Target, a CCCH zinc finger protein from Lamiales: MLLQMNGNKEFDVPSLTLKESSGLELTHDDFHDLLDEALYESDDFRMYGYKVTRCPRRYRHNWMSCPFMHFGEKARRRDPRLYNYVGILCPDHKDGMCLRGDSCVFAHGAFEHWLHPDKYRTRMCNARAFCSRRVCFFAHSVQELRQETCYPWY

Starting minibinder: GRERALREARRKMREARRRLREAGGDDPARARASSILDQLQLHYMIVDNEDNPEAIAQLQRVIAQ

Co-folded model of the target and the binder:
Amino acid sequence: MLLQMNGNKEFDVPSLTLKESSGLELTHDDFHDLLDEALYESDDFRMYGYKVTRCPRRYRHNWMSCPFMHFGEKARRRDPRLYNYVGILCPDHKDGMCLRGDSCVFAHGAFEHWLHPDKYRTRMCNARAFCSRRVCFFAHSVQELRQETCYPWY
Amino acid sequence: GRERALREARRKMREARRRLREAGGDDPARARASSILDQLQLHYMIVDNEDNPEAIAQLQRVIAQ
Repeated sequence: MLLQMNGNKEFDVPSLTLKESSGLELTHDDFHDLLDEALYESDDFRMYGYKVTRCPRRYRHNWMSCPFMHFGEKARRRDPRLYNYVGILCPDHKDGMCLRGDSCVFAHGAFEHWLHPDKYRTRMCNARAFCSRRVCFFAHSVQELRQETCYPWY
Repeated sequence: GRERALREARRKMREARRRLREAGGDDPARARASSILDQLQLHYMIVDNEDNPEAIAQLQRVIAQ
């Protein structure tokens, strides 16, 4: 199943079936939970889609448990492919506000900072193999470790 | 400082998890406990992996909620 999100981008999702589990508790909510878990596992989704892609759900749900963006939400991220900002935390983004707004070249908040492609998993997680965080900003093996981008002016 | 904030965050996360287990689906306190838990988990992760005074202060603000 391919999801069309954030304009023309598509993310591969493991095949899931909603059909024929009459002895099991697989509901629409169970299906969405399984789908979300597959998305959470993708580095591309974490860097470019998590809280960037507008939520496609048309029903009430818990925004804090949803990997998609909802307007007005503090966890909202600017798309790092469309907005020219770097993986450096903005020193002027206090109380969730920065006078430069969406034009600011610095990251606003933890998600813009640590999920930025220049920063994501560029450092090892101190919990290493025992980390159970759903969305962890840090690498759990050398294979997950990505090269950090250095900014010469910074 | 950092270790104290991490200990306090863990304690508060346990309390929030307990509230979620005890809350019914219609209990208005459920949404608040879930929100606090999510914020604690996020800022705990950052402080656990970065010794940064600003990150510690932010975690402390979440704990105080």

All structures and binding outcomes described here were predicted by computation, and none was measured in an assay.

## Mutant 1: Q39E

Q39E came out ahead of the starting design in the prediction. Q39, on the binder's second helix, had no lasting contact with the target, whereas glutamate formed a salt bridge with target K74. This charge pairing probably helped, although the binder also shifted, bringing its R30 to the backbone of target H61. The mutant became the current lead.

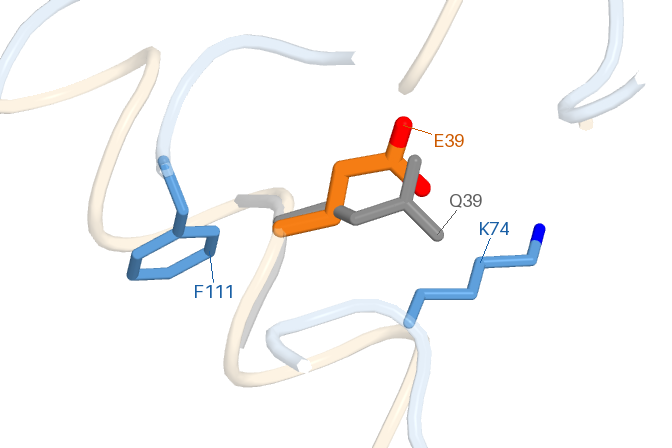
Q39E near target K74 and F111, with the old binder overlaid on the new pose (old side chain gray, new orange, target residues blue). Throughout, dashed lines are the polar contacts of just the one model drawn; some don't hold up in repeat predictions, and the text doesn't count them.

## Mutant 2: S35Y

S35Y was predicted to impair binding severely. Serine, on helix 2, had rested against target K74 and hydrogen-bonded to its backbone. Tyrosine kept the packing but lost the bond, and the binder moved, parting its D38 from target A75 and F111. The ring may have been too bulky here.

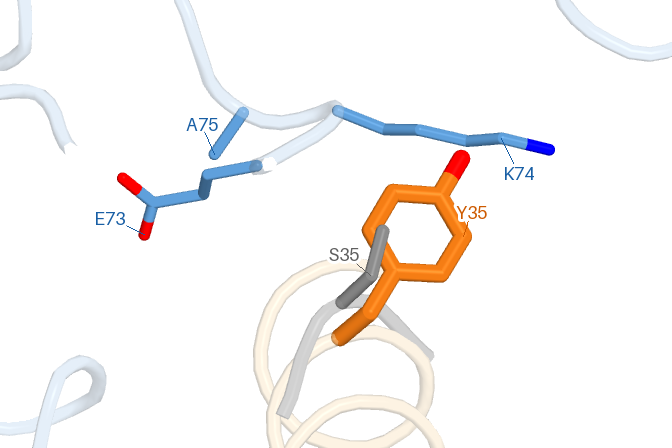
S35Y with target E73, K74 and A75.

## Mutant 3: R30N

With R30N, the design came out behind in the prediction. The arginine on helix 2 had sat near the like charge of target R60, but also hydrogen-bonded to the backbone of target H61. The shorter asparagine made no stable contact, suggesting that reach outweighed repulsion in this pose.

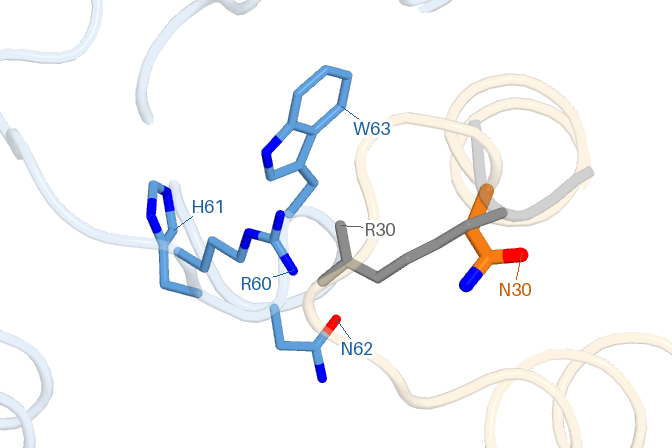
R30N with target R60, H61, N62 and W63.

## Mutant 4: L37M, E39Y, I46F

Together, L37M, E39Y and I46F were predicted to destabilize the complex greatly. In the current lead, these helix 2 positions met target M64, K74 and W114, respectively. The mutant could not be placed reliably on the target. Lost charge pairing or added bulk could explain this, but no mutation could be singled out.

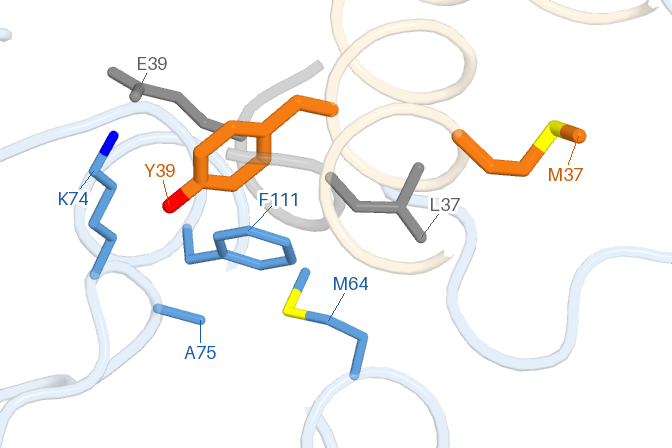
E39Y and L37M with target M64, K74, A75 and F111.

## Mutant 5: N49G

N49G fell far behind in the prediction. At the end of helix 2, N49 had hydrogen-bonded to the backbone of target M124 and N126 while nestling against C125, N126 and F138. Glycine has no side chain to do either job, and the model found no convincing binding arrangement.

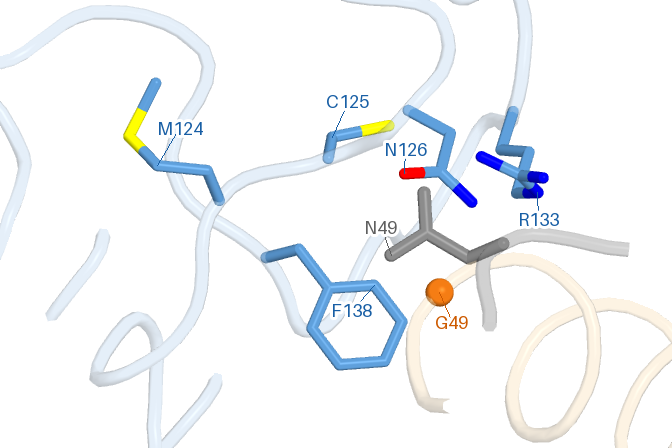
N49G with target M124, C125, N126, R133 and F138.

## Mutant 6: N49F

At the same position, N49F was predicted to impair binding sharply, again leaving the binder's placement uncertain. Phenylalanine offers ample packing surface, but no side-chain hydrogen bonds. Taken with glycine, this suggested that the target loop needed asparagine's compact, polar amide.

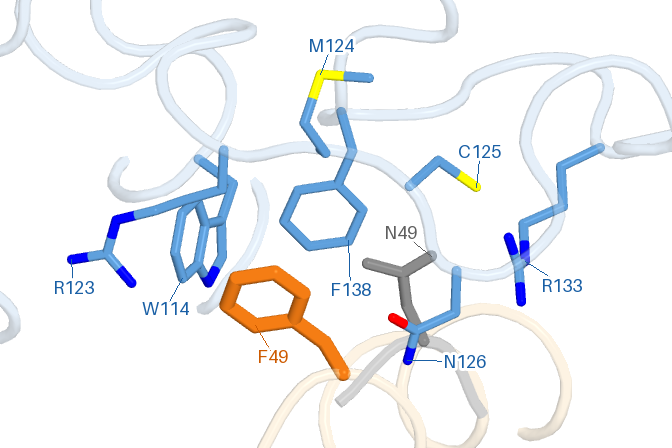
N49F with target residues including M124, N126 and F138.

## Mutant 7: E50D

E50D was predicted to destabilize the complex. In the loop after helix 2, both glutamate and the shorter aspartate formed a salt bridge with target R123, so the contacts did not explain the setback.

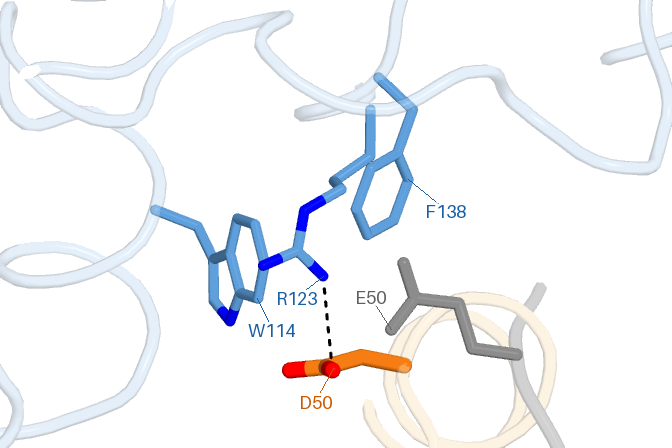
E50D with target W114, R123 and F138.

## Mutant 8: R30M, Q41F, M45E

The helix 2 combination R30M, Q41F and M45E came out far behind in the prediction, with no dependable pose. Q41 had made no regular contact, but R30 had bonded to target H61, and M45 had lain against target R133, C136, F137 and F138. A charge in that largely nonpolar patch may have been costly, though the individual effects were not separable.

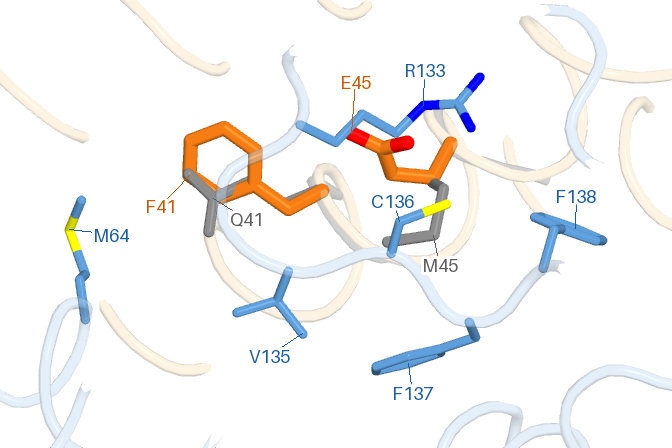
M45E and Q41F overlaid on the earlier design's pose, near target M64, R133, F137 and F138.

## Mutant 9: E39M

For E39M, the prediction was greatly impaired binding, and the binder could not be positioned with confidence. Methionine is long and flexible but uncharged, so it could not replace glutamate's salt bridge to target K74. This hinted at a preference for a polar, ideally acidic, side chain.

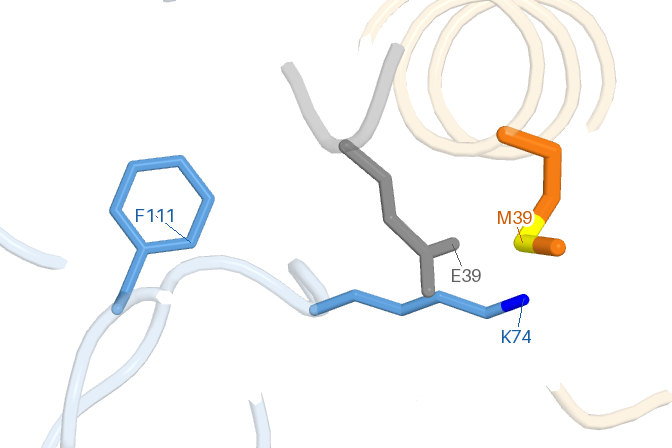
E39M overlaid on the earlier design's pose, near target K74 and F111.

## Mutant 10: H43L

H43L was predicted to stabilize the complex greatly. Histidine, on helix 2, had only grazed target A110, while leucine settled against it, plausibly a better match for alanine's methyl group.

The pose shifted too. Binder L42 reached target L115, and binder N52 and E54 met target W114 and H113, respectively. Some contacts disappeared, including the bond from binder R30 to target H61. This mutant, carrying Q39E and H43L, became the current lead.

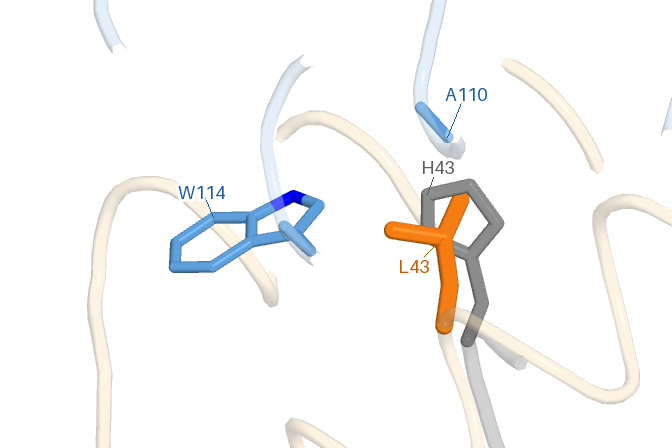
H43L with target A110 and W114.

## Mutant 11: D26N, L37E, E50D

Combining D26N, L37E and E50D was predicted to impair binding. Loop position 26 stayed clear of the target, and E37 still touched target M64, now setting a charge against a nonpolar side chain. D50 only brushed target R123 and F138, and the salt bridges from binder positions 39 and 50 were lost. Several of these changes could have contributed.

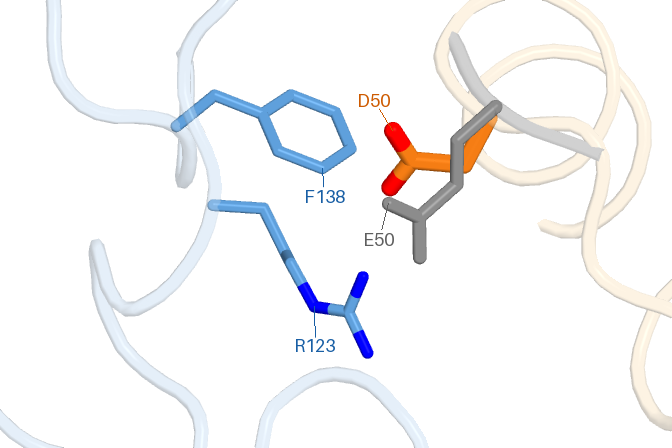
E50D with target R123 and F138.

## Mutant 12: L42F, M45E, A55I

L42F, M45E and A55I together came out far behind in the prediction. F42 kept leucine's contacts with target A110, F111 and L115 and added W114 and F137, while I55, on helix 3, touched target W114 as alanine had. E45 stayed beside target R133 but lost F138, and binder D48 lost its backbone hydrogen bond to target N126. Both mutants containing M45E had fared poorly, making it a suspect, though it was never tested alone.

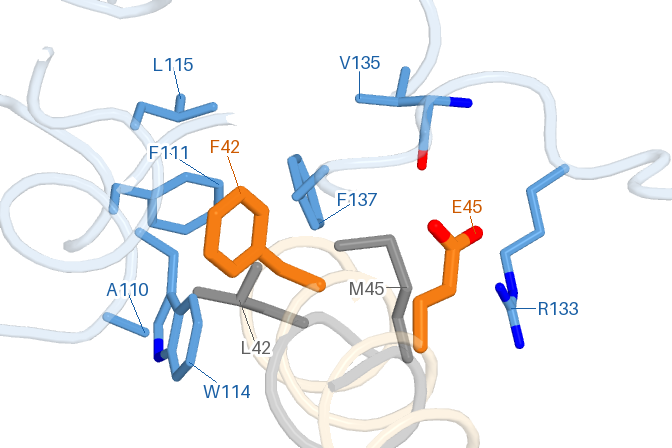
L42F and M45E with target residues including F111, W114, R133 and F137.

## Mutant 13: E50D

Tried alone on the current lead, E50D left predicted binding essentially unchanged. Aspartate kept the salt bridge to target R123 but gave up glutamate's packing against it. Its earlier cost therefore seemed to depend on the surrounding design, and the lead was retained.

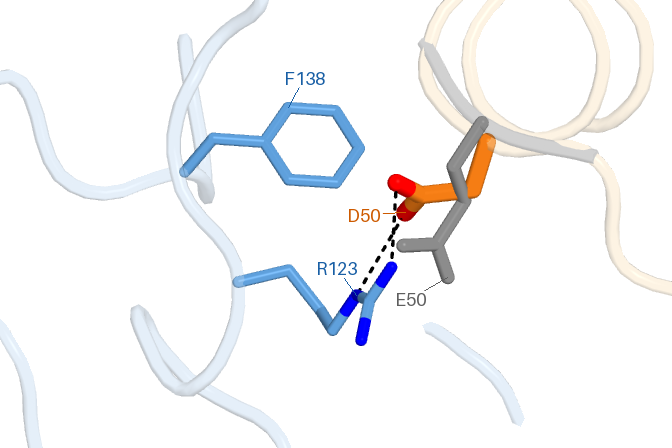
E50D beside target R123 and F138.

## Mutant 14: D27E

D27E came out about level in the prediction and was not kept. Neither acid at this loop position engaged the target. The salt bridge between binder E39 and target K74 vanished without apparent cost, suggesting that it was not essential in this design.

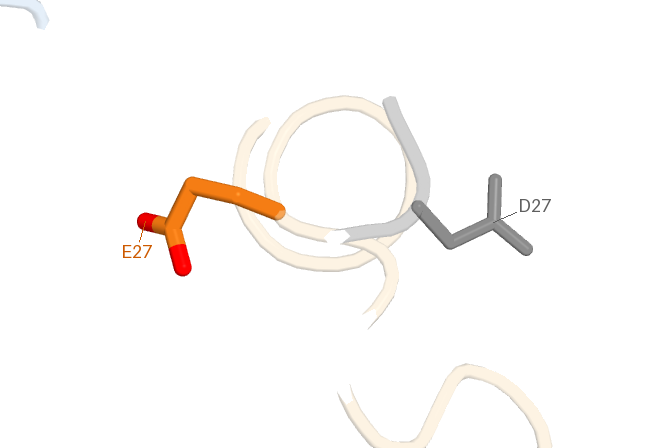
D27E with the old binder overlaid on the new pose and no target residue close enough to draw.

## Mutant 15: E39K

E39K was predicted to destabilize the complex severely, and no reliable pose emerged. Glutamate had both leaned on target K74 and paired with its charge. Lysine would instead bring positive charges together, a likely source of repulsion.

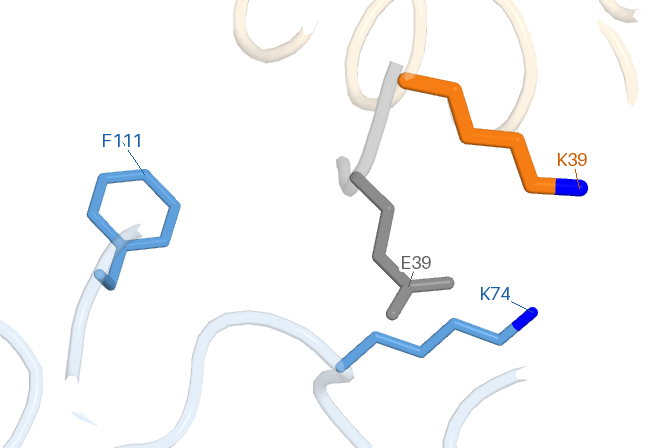
E39K with target K74 and F111.

## Mutant 16: S35D, D38S, E50D

S35D, D38S and E50D were jointly predicted to improve binding. Serine 35 had by then only rested against target K74, whereas aspartate also hydrogen-bonded to its backbone. On the same helix, S38 kept the contact with target F111 and lost A75, but removed a negative charge close to target E73. D50 maintained the salt bridge to target R123.

As E50D alone had been neutral on this lead, the gain probably came from the added bond, the relieved repulsion or both. All three mutations were kept.

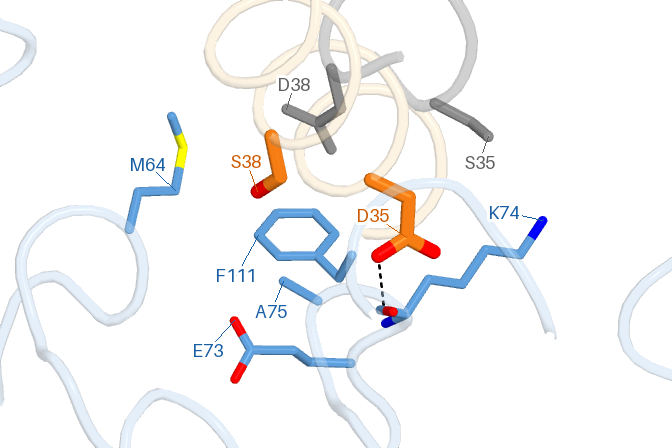
D38S and S35D with target M64, E73, K74, A75 and F111.

## The final design and the target's preferences

The best design carried S35D, D38S, Q39E, H43L and E50D. It came out far ahead of the start in the prediction, with a confidently modelled interface.

Final sequence: GRERALREARRKMREARRRLREAGGDDPARARASDILSELQLLYMIVDNDDNPEAIAQLQRVIAQ

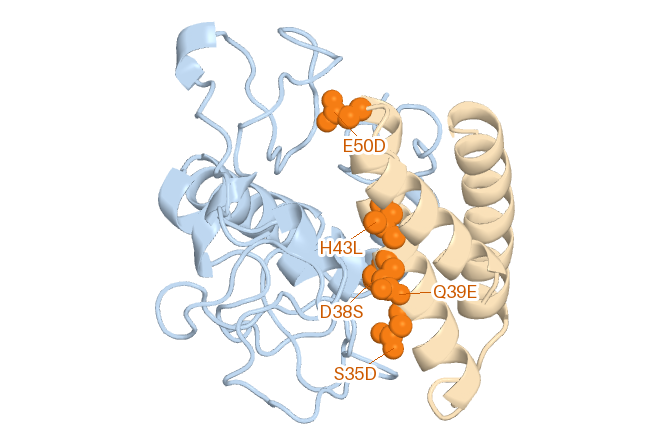
The final complex, with the target pale blue, the binder pale orange and side chains that differ from the start as orange spheres.

The predictions favored nonpolar side chains along binder helix 2: L37 against target M64, L42 against A110, F111 and L115, L43 against A110, M45 against R133 and F138, and I46 against W114. Of these, only leucine at 43 was supported by a single mutation. Binder N52, E54, A55 and Q58 also gathered around target W114, with Q58 hydrogen-bonding to it and to H113.

Among polar positions, the predictions favored asparagine at binder position 49 to bond with the backbone of target M124 and N126, and an acid at 50 facing target R123. Near target E73 and K74, they favored D35 together with a small, neutral S38. Glutamate was the preferred residue at 39, although its salt bridge did not persist in the final model.

The predictions argued against tyrosine at binder position 35, methionine or lysine at 39, and glycine or phenylalanine at 49. Acids at 37 and 45 and larger aromatic replacements at 42 and 46 also looked unfavorable, but were seen only alongside other mutations.